# Mutating a nanobody against a cyclin-like domain

The starting design was a 122-residue nanobody that sat against a mostly helical face of a bilaterian cyclin-like domain-containing protein, using all three CDR loops.

Target sequence: MAGAQEKWYFTKDQLQNSPSRKCGLDADKELAYRQQAANLIQDMGQRLQVSQLCINTAIVYMHRFYAFHSFTQFHRNAIAAAALFLAAKVEEQPRKLEYVIKVAHVCLHRGEGVNALTSEQYQEQI

Starting nanobody: QVQLVESGGGSVQPGESLRLSCQASGRLSGFYAMAWYRQAPGKQRELVARINIFGGTEYGDSAWGRFTISRDNTRNTVYLQMTSLNVEDTAVYYCNGASVNDDDVDDITDYWGRGTQVTVSS

Backbone model:
Amino acid sequence: MAGAQEKWYFTKDQLQNSPSRKCGLDADKELAYRQQAANLIQDMGQRLQVSQLCINTAIVYMHRFYAFHSFTQFHRNAIAAAALFLAAKVEEQPRKLEYVIKVAHVCLHRGEGVNALTSEQYQEQI
Amino acid sequence: QVQLVESGGGSVQPGESLRLSCQASGRLSGFYAMAWYRQAPGKQRELVARINIFGGTEYGDSAWGRFTISRDNTRNTVYLQMTSLNVEDTAVYYCNGASVNDDDVDDITDYWGRGTQVTVSS
Repeated sequence: MAGAQEKWYFTKDQLQNSPSRKCGLDADKELAYRQQAANLIQDMGQRLQVSQLCINTAIVYMHRFYAFHSFTQFHRNAIAAAALFLAAKVEEQPRKLEYVIKVAHVCLHRGEGVNALTSEQYQEQI
Repeated sequence: QVQLVESGGGSVQPGESLRLSCQASGRLSGFYAMAWYRQAPGKQRELVARINIFGGTEYGDSAWGRFTISRDNTRNTVYLQMTSLNVEDTAVYYCNGASVNDDDVDDITDYWGRGTQVTVSS
């Protein structure tokens, strides 16, 4: 068991004391946002045809970011895209930023109810 | 279809500032990017500024350091704040919104406003 794997997952205590909790986001919503961001990274990574290693690295970057920053201040969709862009560079599978943005836009429109739901909810969250 | 309507153009003197607005009749989230372009008489249309869905910006050479693009998703409006204007900034300024086909990210549709005239003269 490598220490790197322990660094990218979180205990229940860490979630209960997170910056998002301190900004008033309840634990259930924070957990849901973390899962939504991870799911978006997986979807974008598959469409960008990067390795699962790259996708997993991006997911770790997202979780580490929100260990120090609140979801109420940094929108999960933007951080998901940024984490994947960075992970792709680090894992030597770079993708142009514009393609990452286009793929992110497509992913946010394509989920169940996403086009109708995300257009209104996306603007409200941003 | 979404309509884009520019406003805020007009005549100003060199060194003055002007803010252009572009209001969309629909949601800005339908575009992966929005932009301002301009076209002076006898010249080709050129990029002034672009902003993506995450707030990242890009500027054309003529605008860099003087102009700022921003967006307000609650008002479905994109702005171009122009400062230190000079006579070379005289042009028709166009709002642009770019959308992408869900099944083909290379299939891009551009939406254009009618343009607003900016004239800088002493």

Residues are numbered sequentially along each chain, not by an antibody scheme. All structures and outcomes here came from computation, and none from the bench.

In CDR1, Ser29 and Tyr32 met the target around His105. CDR2 lay against target Ile101, with binder Phe54 nestled beside it. CDR3 covered target Tyr99 and Lys102, and its Asp103 formed a salt bridge with target Arg110. Each design was built on and compared with the best one so far, called the template.

## Asn52Trp/Val105Trp

Binder Asn52 rested on target Ile101, and Val105 on target Tyr99 and Lys102. Putting tryptophan at both was predicted to impair binding severely. No reliable pose emerged, perhaps because one or both bulky rings lacked room.

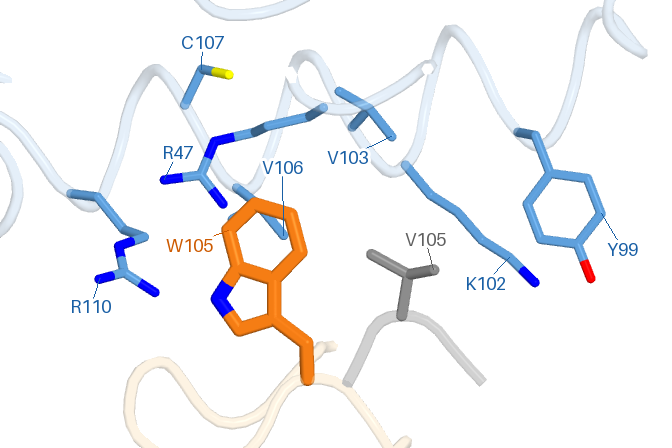
Val105Trp overlaid on the earlier pose near target Tyr99, Lys102 and Val103, with the old side chain gray, the new one orange and target residues blue. Each close-up shows one of several predicted models, with close polar atoms joined by dashes; the discussion ignores those that don't recur across predictions.

## Gly30Ser/Asn52Ile

Gly30 only grazed target His105 and His109, while Asn52 lay on target Ile101. Predicted binding fell sharply, and the complex could not be modelled with confidence. Isoleucine might seem a natural partner for Ile101, but its branching, or the loss of glycine's flexibility, may have disturbed a loop.

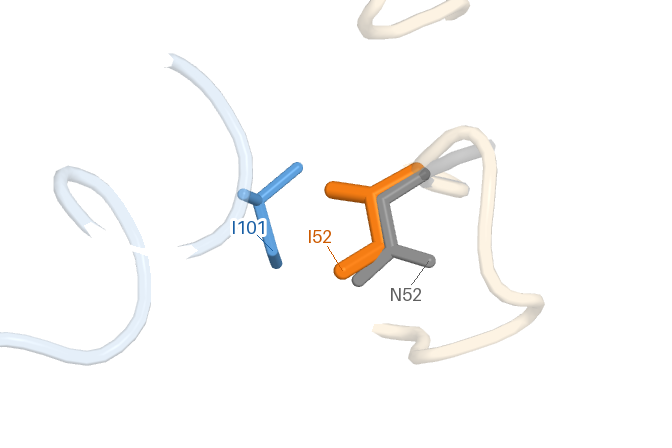
Asn52Ile superimposed on the earlier pose beside target Ile101.

## Tyr32Val/Asp102Asn

Tyr32 hydrogen-bonded to target Glu98 and leaned on Lys102 and His105; binder Asp102 lay against target Arg110. This pair was predicted to impair binding greatly and gave no dependable pose. Valine lacks tyrosine's reach and hydroxyl, a plausible cost, although a charge was removed too.

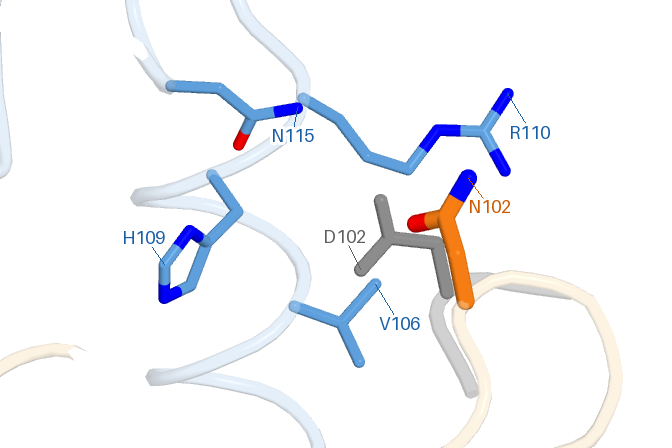
Asp102Asn overlaid on the earlier pose near target Val106, His109 and Arg110.

## Tyr32His/Asn52Arg

These mutations replaced the tyrosine bonded to target Glu98 and the asparagine on target Ile101. The prediction was a large loss of binding, with the placement uncertain. Histidine may have been too short for Glu98, or arginine too long for its site.

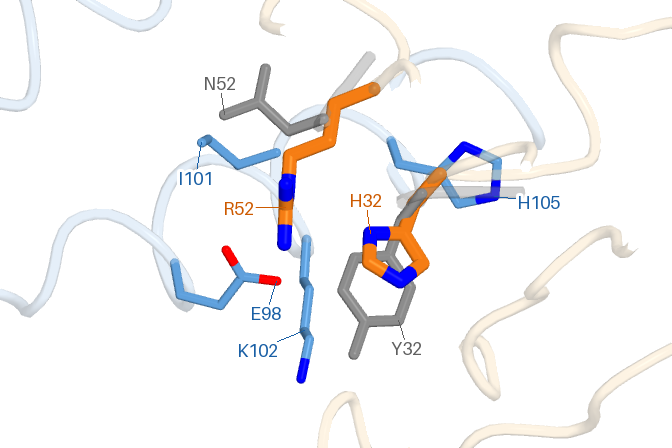
Tyr32His/Asn52Arg with target Glu98, Ile101, Lys102 and His105.

## Arg27Asn/Tyr32Gln

Arg27 brushed target Ser119, whereas Tyr32 spanned target Glu98, Lys102 and His105. Binding was predicted to be much impaired, and no convincing pose was found. Glutamine can hydrogen-bond but offers no flat ring, which may have mattered more than losing the arginine's slight contact.

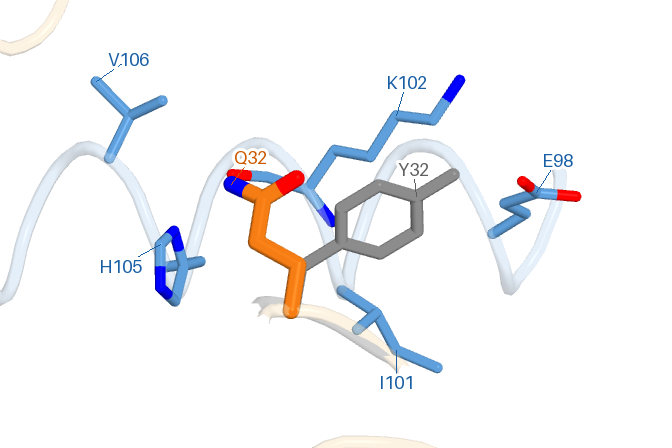
Tyr32Gln superimposed on the earlier pose near target Glu98, Lys102 and His105.

## Tyr32Phe/Ile53Phe

Here Tyr32 gave up the hydroxyl that bonded to target Glu98, and Ile53, which sat on target His105, became aromatic. The design was predicted to impair binding and lacked a trustworthy pose. A ring alone may not suffice at position 32, though crowding at 53 could also explain it.

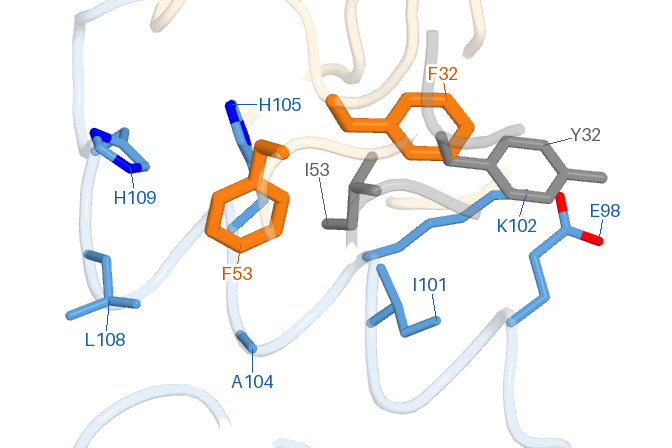
Tyr32Phe/Ile53Phe with target Glu98, Ile101, His105 and their neighbours.

## Ser29Asp/Ile53Leu

Ser29 touched target Tyr122 and made a backbone hydrogen bond to target His105, which Ile53 also contacted. Predicted binding worsened. Asp29 kept the backbone bond but lost Tyr122 and came close to target Glu112, suggesting charge repulsion. Leu53 contacted target Ile101 and His105, while binder Asp102 slipped off target Arg110.

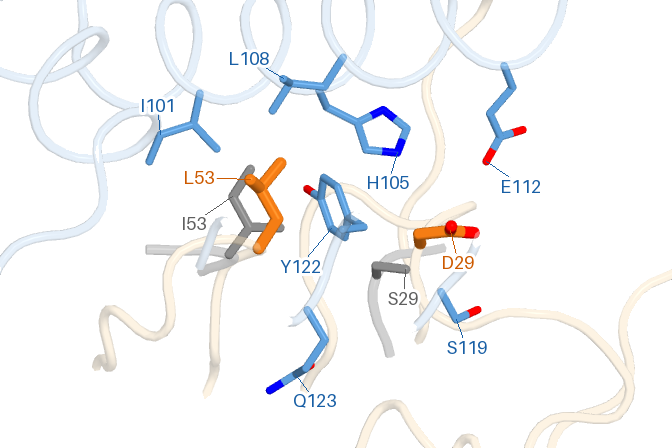
Ser29Asp/Ile53Leu near target Ile101, His105, Glu112 and Tyr122.

## Glu58Lys/Asp102Glu

Glu58 had no lasting contact with the target, and Asp102 lay against target Arg110. Together the mutations left predicted binding essentially unchanged, so the template stayed. Lys58 remained unengaged, while Glu102 made a backbone hydrogen bond with target Arg47, apparently trading one modest contact for another.

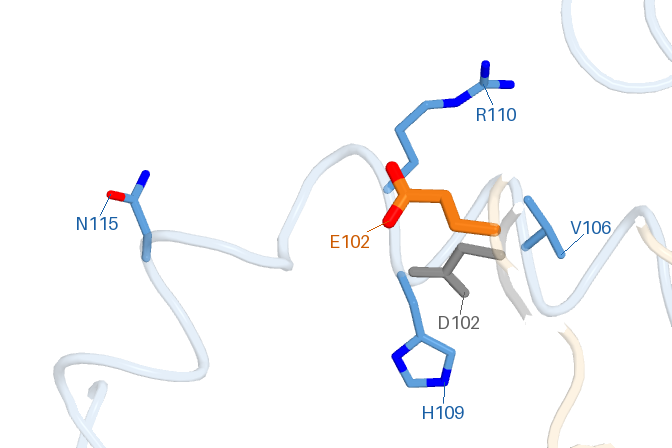
Asp102Glu near target Val106, His109 and Arg110.

## Ser29Trp/Asn52Asp

Ser29 met target His105 and Tyr122, and Asn52 met target Ile101. This combination was predicted to improve binding and became the template.

Trp29 spread across target His109, Leu117, Thr118, Ser119 and Tyr122, probably burying surface that serine could not reach. Asp52, similar in size to asparagine, stayed on Ile101. Elsewhere, Tyr32 packed against target Glu98, Ile53 reached target Ile126, and Asp102 hydrogen-bonded to target His109.

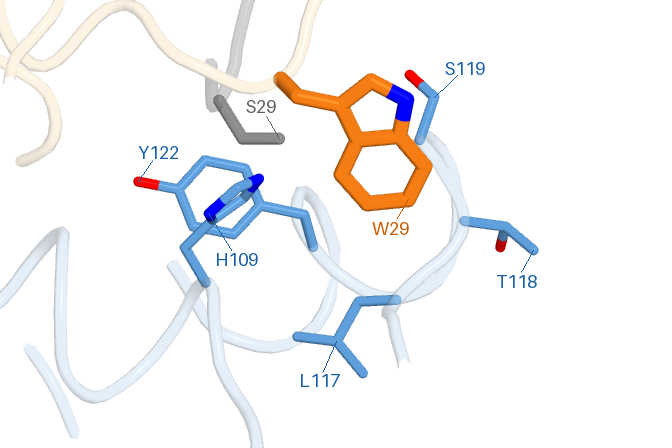
Ser29Trp with the old binder overlaid on the new pose, near target His109, Leu117 and Tyr122.

## Phe54Tyr/Ile108Thr

Phe54 sat among target Asn77, Ala78, Ala81, Ile101 and Ala104, and binder Ile108 lay on target Lys102. A steep drop in binding was predicted, with no settled pose. The largely nonpolar pocket may have had neither space nor a partner for tyrosine's hydroxyl, though this design alone could not separate the mutations.

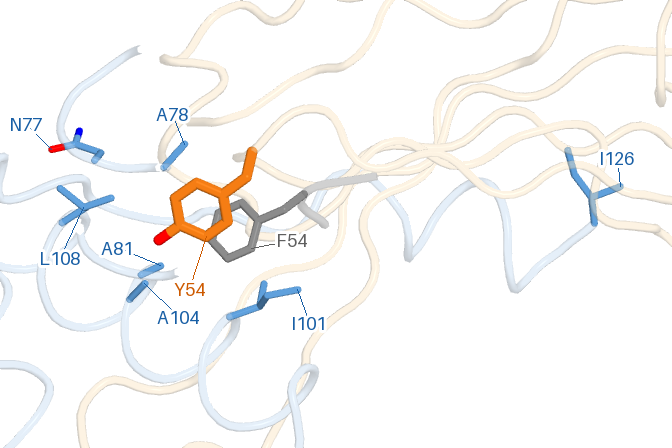
Phe54Tyr among target Asn77, Ala78, Ala81, Ile101 and Ala104.

## Asp102Leu/Val105Ile

Asp102 hydrogen-bonded to target His109 and touched Arg110, while Val105 packed on target Tyr99 and made a backbone bond to Lys102. The pair was predicted to improve binding, and both mutations were carried forward.

Leu102 settled on target Val106 and His109, and Ile105 covered target Tyr99, Lys102 and Val103. Trp29 also gained a backbone hydrogen bond to His109. The exposed valines on this helix likely suited the added hydrocarbon.

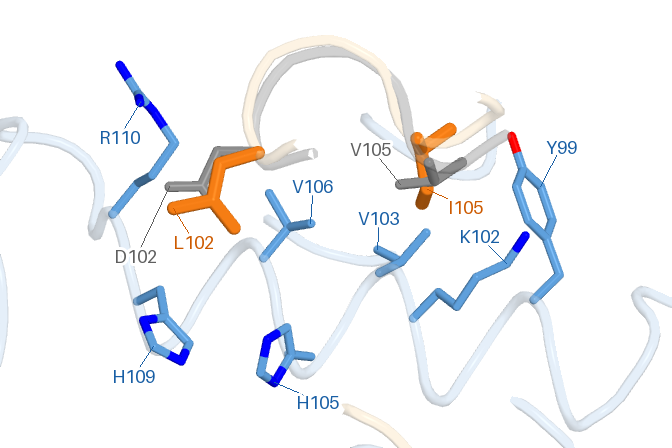
Asp102Leu/Val105Ile along target Tyr99, Lys102, Val103, Val106 and His109.

## Phe54Thr/Ile108Gln

Phe54 occupied its pocket, now also touching target Ile126, and Ile108 rested on target Lys102. These polar replacements were predicted to impair binding heavily. The nanobody adopted a different pose in which neither new residue held a stable contact, consistent with the loss of an aromatic anchor.

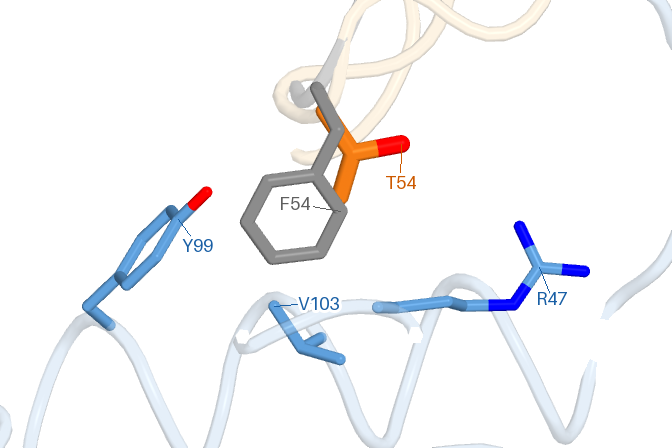
Phe54Thr with the old binder overlaid on the new pose, showing target Arg47, Tyr99 and Val103.

## Gly30Asp/Ile108Thr

Gly30 skimmed target His105, and Ile108 leaned on target Lys102. Predicted binding improved, making this the new template.

Asp30 and Thr108 hardly touched the target, so their own contacts did not explain the gain. Nearby, Arg27 formed a salt bridge with target Glu112, and Trp29 added packing on target Leu108 and a hydrogen bond to His109, although its Ser119 contact and some others were lost. CDR1 may have settled into a better position. The tolerance of Thr108 here also pointed to Phe54Tyr as the likelier problem earlier.

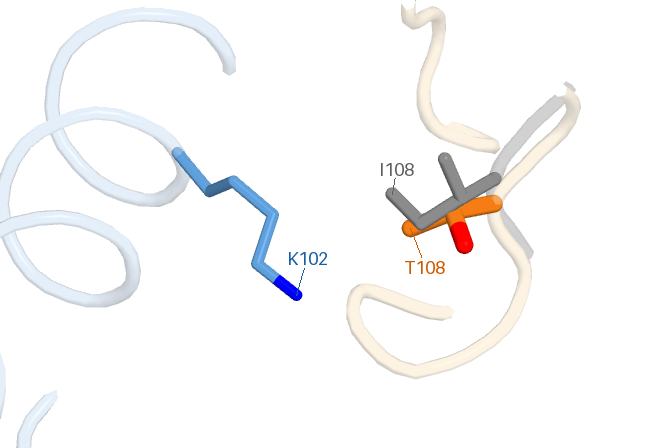
Ile108Thr beside target Lys102.

## Ile53Glu/Thr108Trp

Ile53 lay on target His105, and Thr108 barely reached target Lys102. The computed result was a major impairment of binding. Glu53 hydrogen-bonded to target His105 and His109, but Trp29 lost a hydrogen bond to His109 and its packing on target Leu108 and Gln125. Trp108 remained peripheral. The glutamate may have competed with Trp29, so that new bonds came at the expense of better contacts.

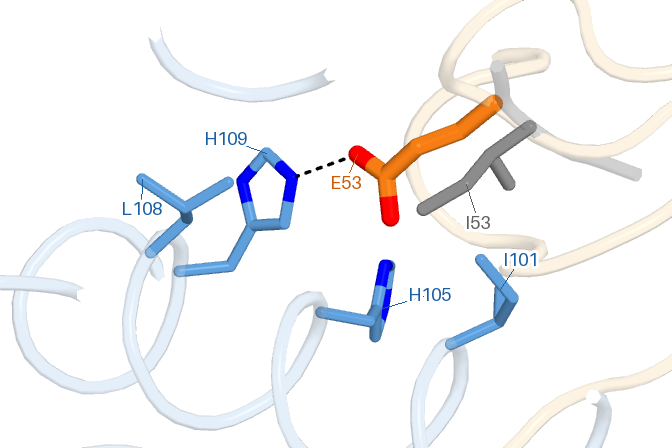
Ile53Glu near target Ile101, His105, Leu108 and His109.

## Trp29Ser/Leu102Gln

Trp29 covered target Leu108, His109, Leu117, Tyr122 and Gln125; Leu102 packed on target Val106 and His109 and made a backbone bond to Arg110. Swapping both was predicted to impair binding.

Ser29 made backbone bonds to target His105 and His109 but packed only on Tyr122. Gln102 kept leucine's packing partners and bonded to the His109 backbone, while Asp103 lost its salt bridge to target Arg110. Polar contacts apparently could not make up for these losses.

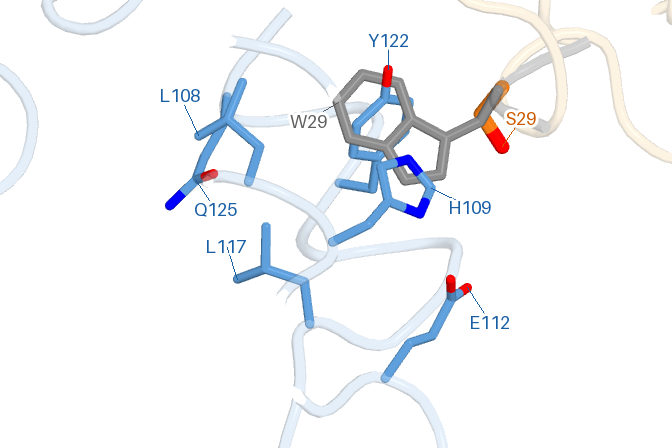
Trp29Ser near target Leu108, His109, Leu117, Tyr122 and Gln125.

## Arg27Leu/Ile105Glu

Arg27 paired with target Glu112, and Ile105 lay across target Tyr99, Lys102 and Val103. Binding was predicted to suffer badly, and no credible pose remained. Removing a salt bridge and placing a charge on a hydrophobic patch could each have contributed.

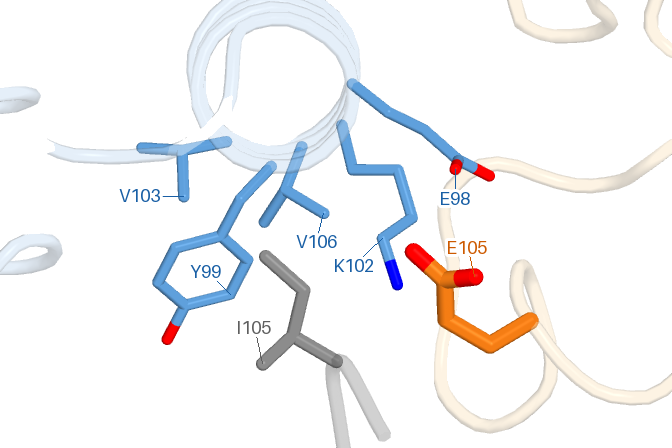
Ile105Glu overlaid on the earlier pose near target Tyr99, Lys102 and Val103.

## Ile53Val/Phe54Met

Ile53 contacted target His105, and Phe54 filled the pocket lined by target Asn77, Ala78, Ala81, Ile101, Ala104 and Leu108. This pair was predicted to impair binding substantially.

Val53 made only glancing contacts. Met54 kept most of the pocket and gained a backbone bond to target Tyr122, but missed Ala81, while Trp29 lost target Gln125. The smaller side chains probably fitted too loosely, despite being hydrophobic.

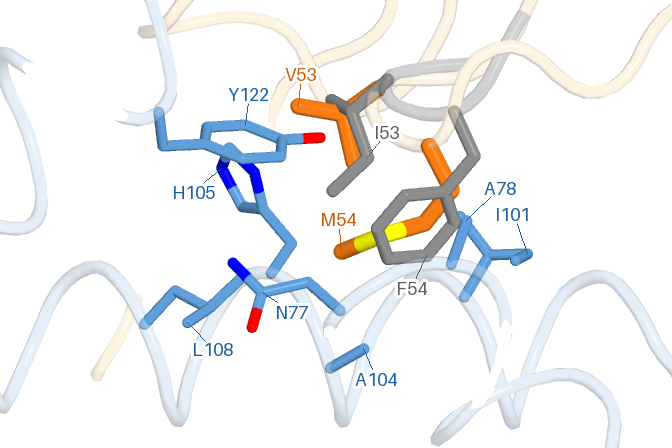
Ile53Val/Phe54Met near target Asn77, Ala78, Ile101, Ala104, His105 and Leu108.

## What the predictions favor

The best design carried Ser29Trp/Gly30Asp/Asn52Asp/Asp102Leu/Val105Ile/Ile108Thr. It was predicted to bind far better than the start, with a confidently modelled interface.

Final nanobody: QVQLVESGGGSVQPGESLRLSCQASGRLWDFYAMAWYRQAPGKQRELVARIDIFGGTEYGDSAWGRFTISRDNTRNTVYLQMTSLNVEDTAVYYCNGASVNLDDIDDTTDYWGRGTQVTVSS

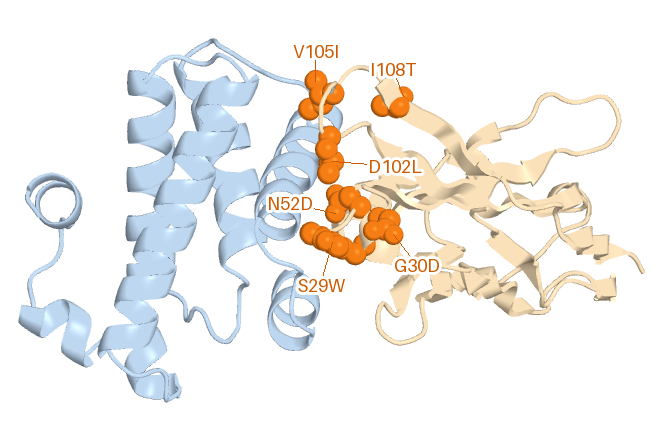
The final complex, with the target pale blue, the binder pale orange and side chains that differ from the start as orange spheres.

Because mutations came in pairs, the preferences at single positions are inferences. The predictions favored three aromatic anchors on the binder: Trp29 against target Leu108, His109, Leu117 and Tyr122; Tyr32 bonding to target Glu98 while lying on Lys102 and His105; and Phe54 in the pocket around target Ala81, Ile101 and Ala104.

Around these, they favored aliphatic residues, with Ile53 on target His105, Leu102 on target Val106 and Ile105 on target Tyr99 and Val103. Position 52 suited a small polar side chain. Binder Arg27 and Asp103 supplied salt bridges to target Glu112 and Arg110, while positions 58 and 108 contributed little direct contact.

The changes to avoid, going by predicted binding, were replacing Tyr32 or Phe54 even conservatively, putting bulky or branched residues at 52, introducing acids at 29, 53 or 105, and trading broad packing for extra hydrogen bonds.